# Nanobody variants against the putative N-acetyltransferase YjcF

The nanobody covers a largely helical surface of YjcF, a putative N-acetyltransferase from Paracoccaceae, and reaches onto the target's N-terminal strand. The structures and binding effects described here, however plausible, are computed rather than measured.

Target sequence: MSVAQTTDIALCQSIRKIVFTDEQGVSTADEVDGMDETSVHFLSYLNDKPVGTARVFIKDGSAKIGRVCVLKDARGTYQGQALIQACLDWAREQGHPRAVLGAQLDALGFYEGFGFKAYGDVFNDAGIDHRMMELFL

Starting nanobody: ELQLVESGGGLVQAGGSLTVSCAASGFTLSKYLMGWSRQAPGKERELVAAIYIGGITGYADTVKGRFTISRDNAKNTLYLQMNSLKPEDTAMYYCAKSSFKGGRYSNYWGQGTQVTVSG

Here is the predicted structure of the unmutated complex.
């Protein structure tokens, strides 16, 4: 299991295209939102192949984690856990006091396992219902 | 001063069970990715179990269903319960604290505790 920060945004976007656009039907216009160039990006690897990605940018003093995805063939190998852990560890090292994310409703339990707590109302993003979640660091 | 001190290793017969432990000092164990790795003679060190912030766990396929990682936050101690031990589980077992700096993980290791499975 390996996760590293990367500047290869195109590789991160290629993984996101497979999972969000090809698999989940998110349009390119909704998926590419202009935040990639100002974000910190992460890749996870299985057998030296990049199989997952996440990004973080700072919003209102909080580290906002997003675009977390893992290729279908690598699911069940703890890649999602490794990506979230790396985002949180990065945020702590940078001195940010709070991490936030928008979680799909069927993923709340996954993020609760890290100590995230849901807040606010259900909202729809790109056709999928979400809730915001927060974790103080 | 940061320390990881493993204990509980020993000789055990195949099919038996053993618990190894890792006492941590100088940091709060529950705030970090912690793990157990092992190294058999002539082989590279391999991760066998990890525990994430919040208590989520993960296991290598070779130990899944037989080994259980856990922690006691009040004692700042990490555990590995090993059941149904096999000769191929013979190795030095290391506790690791993982830190993410400079865009990558690095590990701080304990001295290790030897587990020998005869049989």
């Amino acid at each position: 299991m390996s996760v590293a920060q990367t500047t290869d945004i195109a590789l991160c976007q290629s993984i996101r295209k497979i999972v969000f656009t090809d698999e989940q039907g998110v349009s390119t216009a909704d998926e590419v939102d202009g935040m990639d160039e100002t974000s910190v990006h992460f890749l996870s690897y299985l057998n030296d192949k990049p199989v997952g990605t996440a990004r973080v940018f700072i919003k209102d003093g909080s580290a906002k984690i997003g675009r977390v995805c893992v290729l279908k063939d690598a699911r069940g190998t703890y890649q999602g856990q490794a990506l979230i852990q790396a985002c949180l560890d990065w945020a702590r090292e940078q001195g940010h006091p709070r991490a936030v994310l928008g979680a799909q409703l069927d993923a709340l339990g996954f993020y609760e396992g890290f100590g995230f707590k849901a807040y606010g109302d259900v909202f729809n993003d790109a056709g999928i219902d979400h809730r915001m979640m927060e974790l103080f660091l | 001063e940061l320390q990881l001190v493993e204990s509980g290793g020993g000789l055990v017969q195949a099919g038996g069970s053993l618990t190894v432990s890792c006492a941590a000092s100088g940091f709060t164990l529950s705030k970090y990715l912690m793990g157990w790795s092992r190294q058999a003679p002539g082989k590279e060190r391999e991760l066998v179990a990890a525990i994430y912030i919040g208590g989520i766990t993960g296991y290598a396929d070779t130990v899944k269903g037989r080994f259980t990682i856990s922690r006691d936050n009040a004692k700042n101690t990490l555990y590995l319960q090993m059941n149904s031990l096999k000769p191929e589980d013979t190795a030095m077992y290391y506790c690791a604290k993982s830190s993410f700096k400079g865009g990558r993980y690095s590990n701080y290791w304990g001295q290790g505790t030897q587990v020998t499975v005869s049989g």

Numbering is sequential along each chain, not by an antibody scheme. Every edit is in the nanobody, and each variant is compared with the parent, the best design so far.

## Phe100→Trp

Predicted binding for the Phe100→Trp variant is far weaker than for the parent. Phe100, in CDR3, rests against target Phe42, Ala86, Asp89 and Trp90. With tryptophan, no reliable complex emerges, perhaps because the double ring is too large.

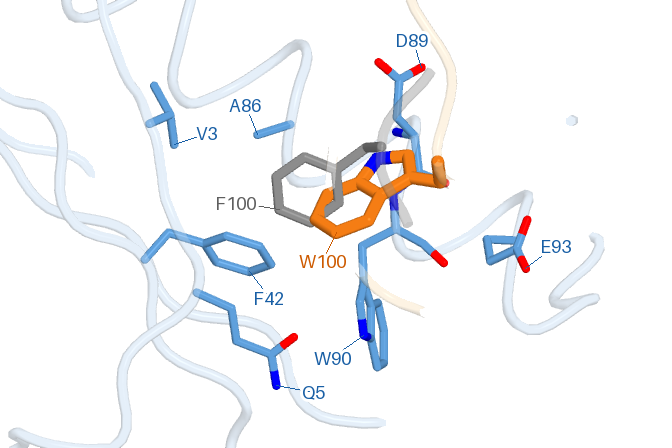
Phe100→Trp is laid onto the parent's pose, with the old side chain gray, the new one orange, and target residues including Phe42, Ala86 and Trp90 blue. Throughout, dashed lines are the polar contacts of just the one model drawn; only those that persist from model to model count as bonds in the text.

## Ile56→Ser

With Ile56→Ser, modelled binding worsens sharply. The CDR2 isoleucine covers target Gln81, Gly113 and Phe114, whereas the serine variant cannot be placed confidently. A small polar group probably gives up needed hydrophobic packing.

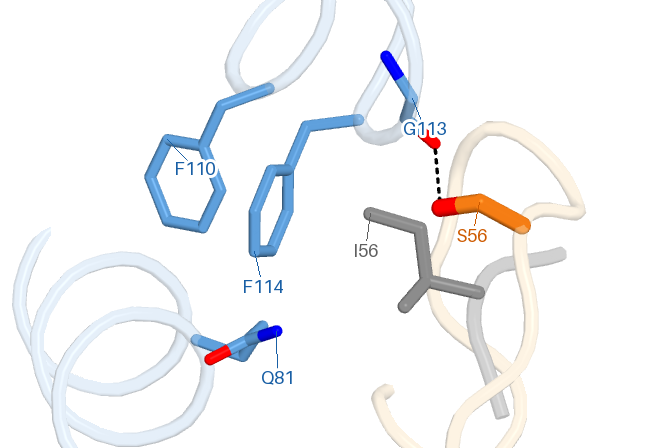
Ile56→Ser is shown beside target Gln81, Gly113 and Phe114.

## Phe100→Tyr

Introduced into this binder, Phe100→Tyr is a predicted setback, though a milder one than tryptophan. The pose becomes uncertain, suggesting that the ring's site by target Phe42 and Ala86 accommodates even an added hydroxyl poorly.

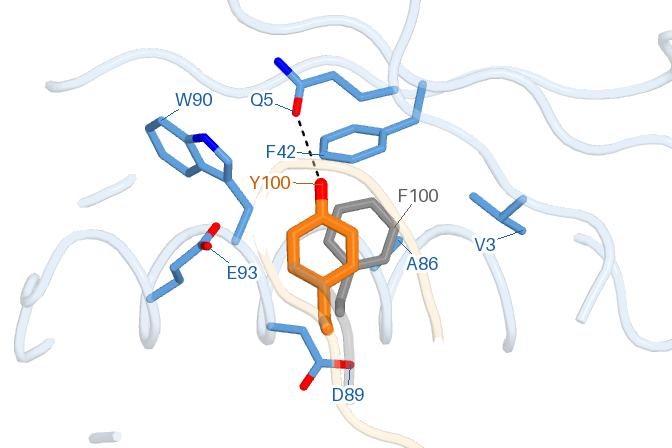
Phe100→Tyr is shown among target Phe42, Ala86, Asp89 and Trp90.

## Tyr52→Gln

The Tyr52→Gln variant is expected to bind much more weakly than the parent. Tyr52, in CDR2, lies against target Met1, Gln81, Gln85 and Phe114. Glutamine yields no convincing pose, presumably because a flexible amide cannot replace that broad ring.

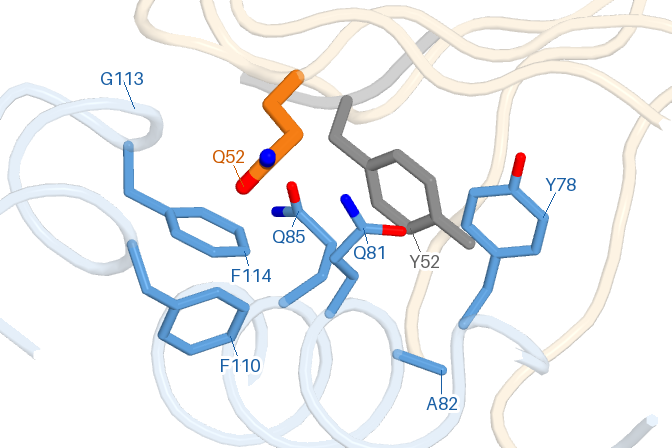
Tyr52→Gln appears with target Gln81, Gln85 and Phe114.

## Lys31→Arg and Gly55→Val

When Lys31→Arg and Gly55→Val are made together, predicted binding improves, and both are carried forward. In CDR1, Arg31 keeps the backbone hydrogen bond to target Arg92 and adds packing against it, despite their like charges. In CDR2, Gly55 only grazes target Gly113, while Val55 packs there and forms a backbone-to-backbone hydrogen bond. Nanobody Tyr105 also gains contact with target Met1. Neither edit can be credited alone.

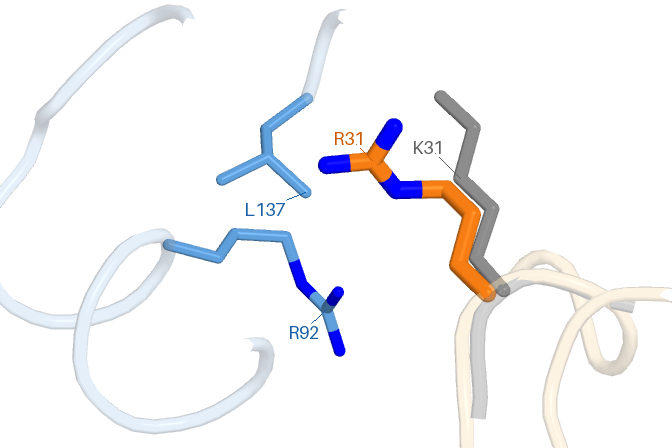
Lys31→Arg is shown near target Arg92 and Leu137.

## Gly103→Tyr

In this parent, Gly103→Tyr is a major setback for computed binding. Gly103, in CDR3, hydrogen-bonds to target Gln5, main chain to main chain. The variant has no dependable pose, and a bulky side chain may obstruct that close approach to the strand.

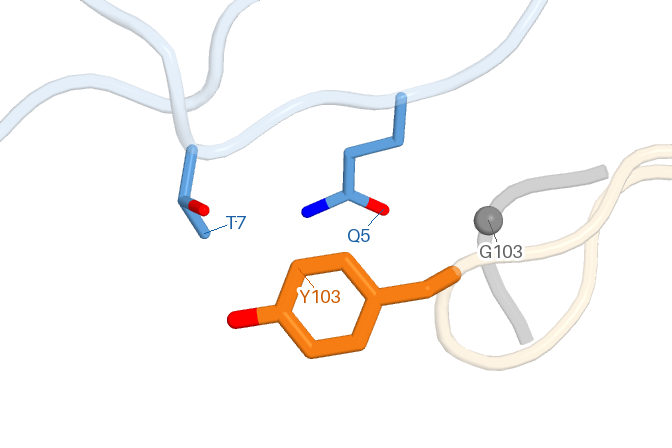
Gly103→Tyr is shown beside target Gln5 and Thr7.

## Ile56→Val

Predicted binding for Ile56→Val is stronger than for the parent, so valine stays. It touches the same target residues, Gln81, Gly113 and Phe114, while nanobody Tyr52 loses contact with target Met1. These contacts do not explain the gain, though the comparison with serine suggests a preference for a compact hydrophobic group.

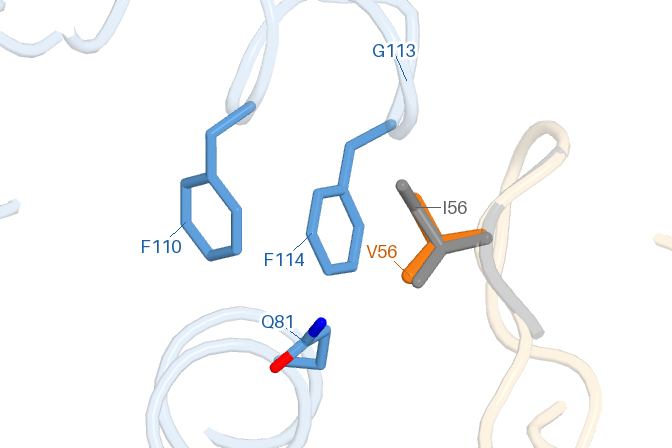
Ile56→Val appears with target Gln81, Gly113 and Phe114.

## Ile53→Gln

With Ile53→Gln, expected binding falls steeply. Ile53, in CDR2, leans on target Gln85 and makes a backbone hydrogen bond to it. Glutamine could in principle keep that bond, so its uncertain pose points to a need for the nonpolar side chain.

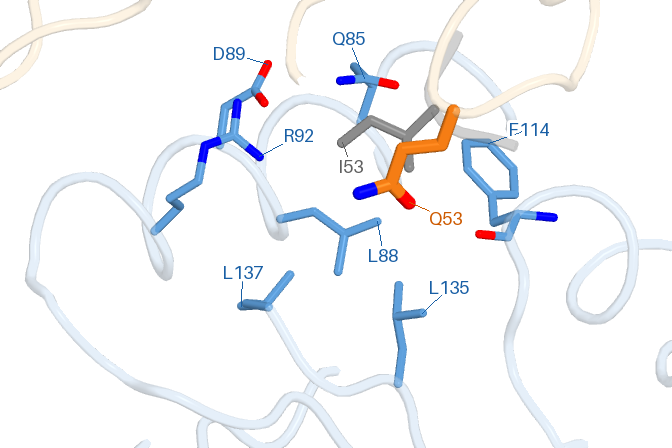
Ile53→Gln is laid onto the parent's pose near target Gln85, Leu88 and Phe114.

## Tyr52→Arg

Introducing Tyr52→Arg is a large setback for predicted binding. The ring's packing against target Gln81, Gln85 and Phe114 gives way to an unreliable pose. Burying a charge here is probably costly.

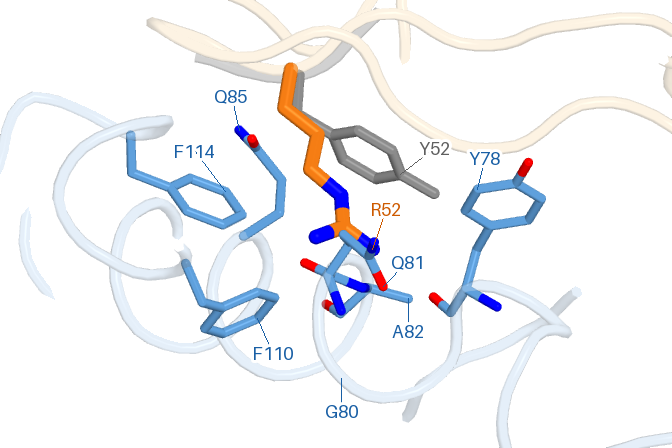
Tyr52→Arg is overlaid on the parent's pose beside target Gln81, Gln85 and Phe114.

## Tyr52→Ile and Arg104→Tyr

Modelled binding with Tyr52→Ile and Arg104→Tyr is far below the parent's. Tyr52 sits against target Gln81, Gln85 and Phe114, while Arg104, in CDR3, only brushes target Ala4. The variant cannot be positioned reliably. Losing the ring at 52 is a plausible cause, but the two effects cannot be separated.

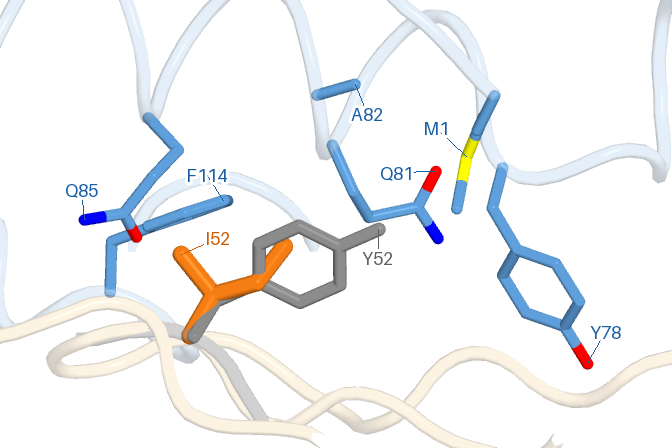
Tyr52→Ile is laid onto the parent's pose near target Met1, Gln81, Gln85 and Phe114.

## Val55→Gln

With Val55→Gln, predicted binding holds about level, and the parent keeps valine. Glutamine preserves the backbone hydrogen bond with target Gly113 but loses the packing there, while nanobody Ile53 gains contact with target Leu88. The main chain may matter more than the side chain at 55.

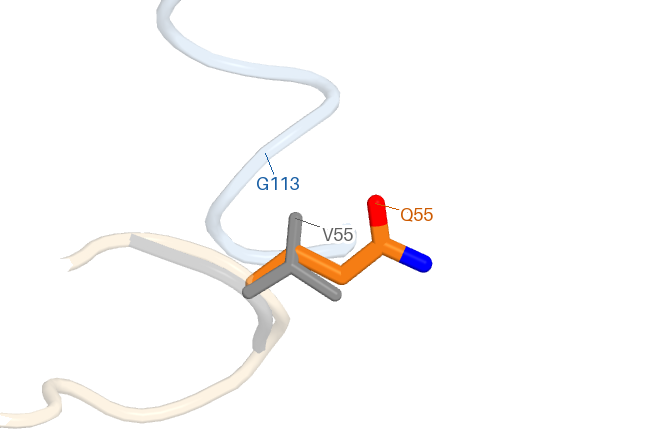
Val55→Gln is shown beside target Gly113.

## Tyr59→Phe

Placed in this binder, Tyr59→Phe is a severe setback for computed binding. Tyr59, in CDR2, scarcely reaches target Tyr78, yet removing its hydroxyl leaves the pose in doubt. So slight a contact does not explain the loss.

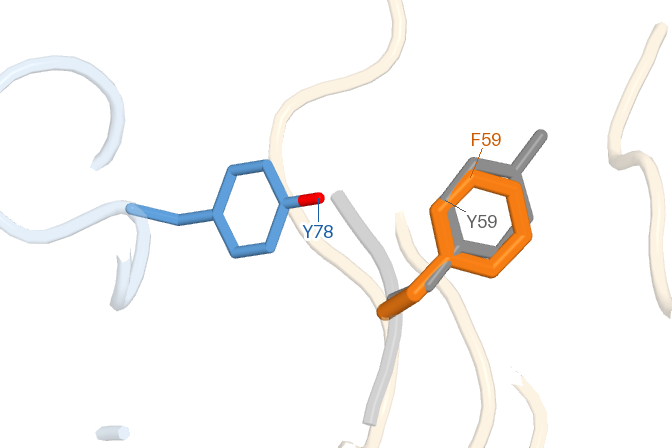
Tyr59→Phe is overlaid on the parent's pose next to target Tyr78.

## Tyr52→Val

The Tyr52→Val variant is predicted to bind far less well than the parent, and it has no trustworthy pose. Valine is hydrophobic but probably too short to span target Gln81, Gln85 and Phe114 as the ring does.

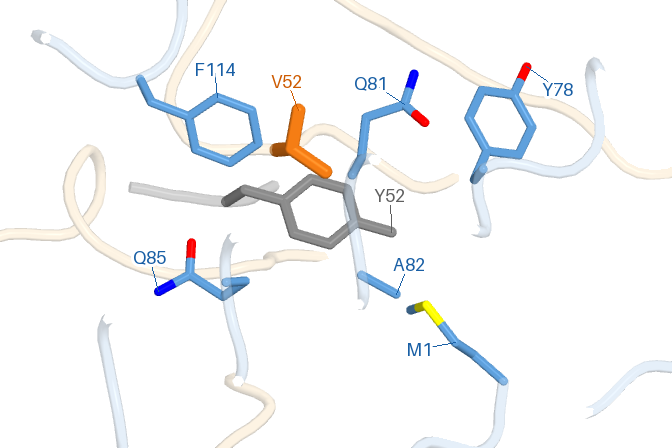
Tyr52→Val appears with target Met1, Gln81, Gln85 and Phe114.

## Tyr52→Phe

With Tyr52→Phe, modelled binding improves greatly, and this variant becomes the parent. The ring keeps its contacts with target Gln81, Gln85 and Phe114 and regains Met1. The site appears to favor an aromatic ring without the hydroxyl, a group that is costly to bury unless it finds a hydrogen-bond partner.

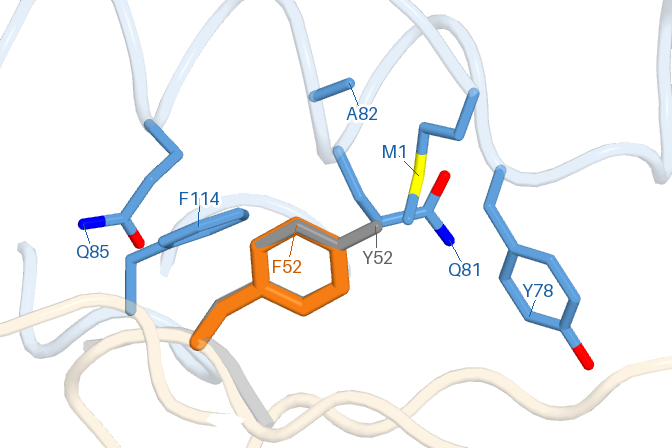
Tyr52→Phe is shown among target Met1, Gln81, Gln85 and Phe114.

## Tyr105→Phe

Introduced into CDR3, Tyr105→Phe is a predicted improvement and is kept. Tyrosine contacts target Ala86 and Asp89, hydrogen-bonding to Asp89 and to the Ala86 backbone. Phenylalanine gives up both bonds and settles against target Val3, Gln85 and Ala86. Nanobody Phe100 meanwhile gains target Val3, Ala4 and Gln5 and loses Trp90. The rearranged packing seems to outweigh the lost hydrogen bonds.

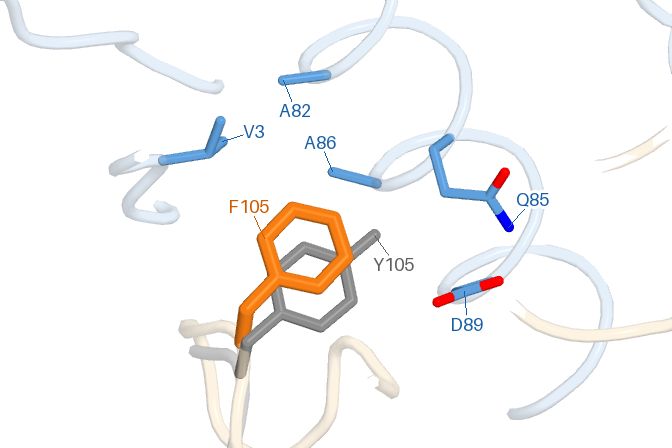
Tyr105→Phe is shown with target Val3, Gln85, Ala86 and Asp89.

## Gly103→Asn

Expected binding for Gly103→Asn is much weaker than for the parent. Asparagine retains the backbone hydrogen bond with target Gln5 and even adds packing, so the contacts do not account for the drop. Since tyrosine also fares badly, the loop may need a backbone conformation that glycine adopts most easily.

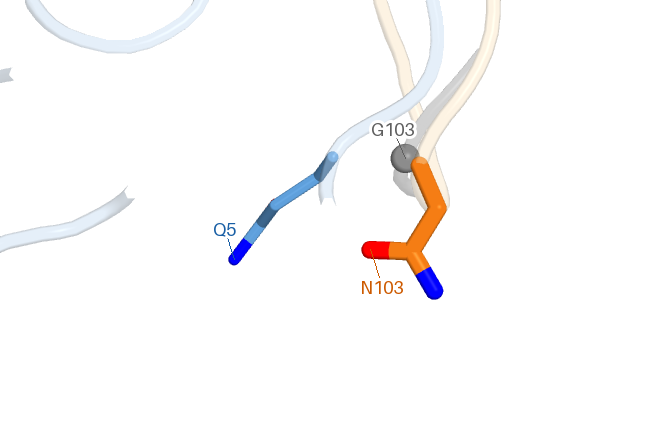
Gly103→Asn is shown beside target Gln5.

## Tyr32→Glu

With Tyr32→Glu, predicted binding worsens greatly. Tyr32, in CDR1, makes only glancing contact with target Gln85 and Arg92, yet the variant has no reliable pose. Those contacts explain little, and the ring may instead support the nanobody's own loops.

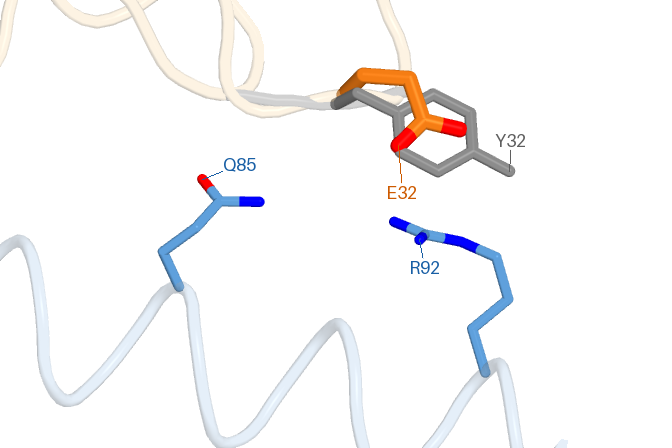
Tyr32→Glu is laid onto the parent's pose near target Gln85 and Arg92.

## The resulting design and what YjcF favors

The best design combines Lys31→Arg, Tyr52→Phe, Gly55→Val, Ile56→Val and Tyr105→Phe. Its interface is confidently modelled, and its predicted binding is far better than that of the starting nanobody.

Final nanobody: ELQLVESGGGLVQAGGSLTVSCAASGFTLSRYLMGWSRQAPGKERELVAAIFIGVVTGYADTVKGRFTISRDNAKNTLYLQMNSLKPEDTAMYYCAKSSFKGGRFSNYWGQGTQVTVSG

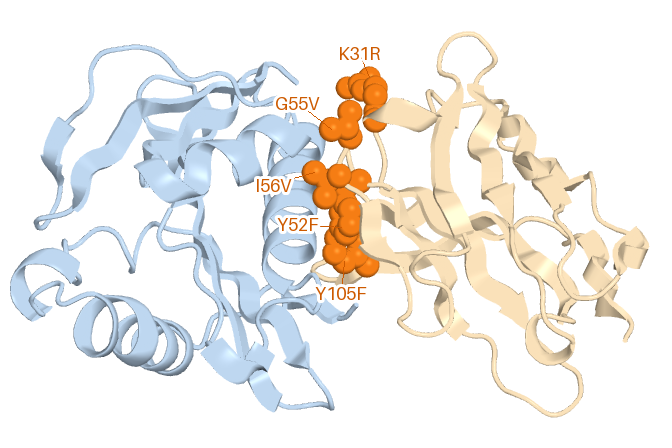
The whole final complex shows the target in pale blue and the nanobody in pale orange, with side chains that differ from the start as orange spheres.

The predictions favor closely fitted nonpolar side chains on the nanobody. Phenylalanine is preferred at 52, against target Met1, Gln81, Gln85 and Phe114, and at 100 and 105, around target Val3 and Ala86. Isoleucine suits 53, against target Gln85 and Leu88, and valine suits 56, beside target Phe114.

Backbone hydrogen bonds support this packing, including those from nanobody Arg31 to target Arg92, Val55 to target Gly113, Tyr59 to target Tyr78 and Gly103 to target Gln5. Position 55 also accepts glutamine, whereas 103 does best as glycine.

The predictions argue against enlarging the ring at 100, losing the ring at 52, placing polar side chains at 53 or 56, and carrying ring hydroxyls at 52, 100 or 105. That dislike of hydroxyls is local, however: they favor keeping nanobody Tyr59, and also Tyr32, although neither makes much direct contact with the target.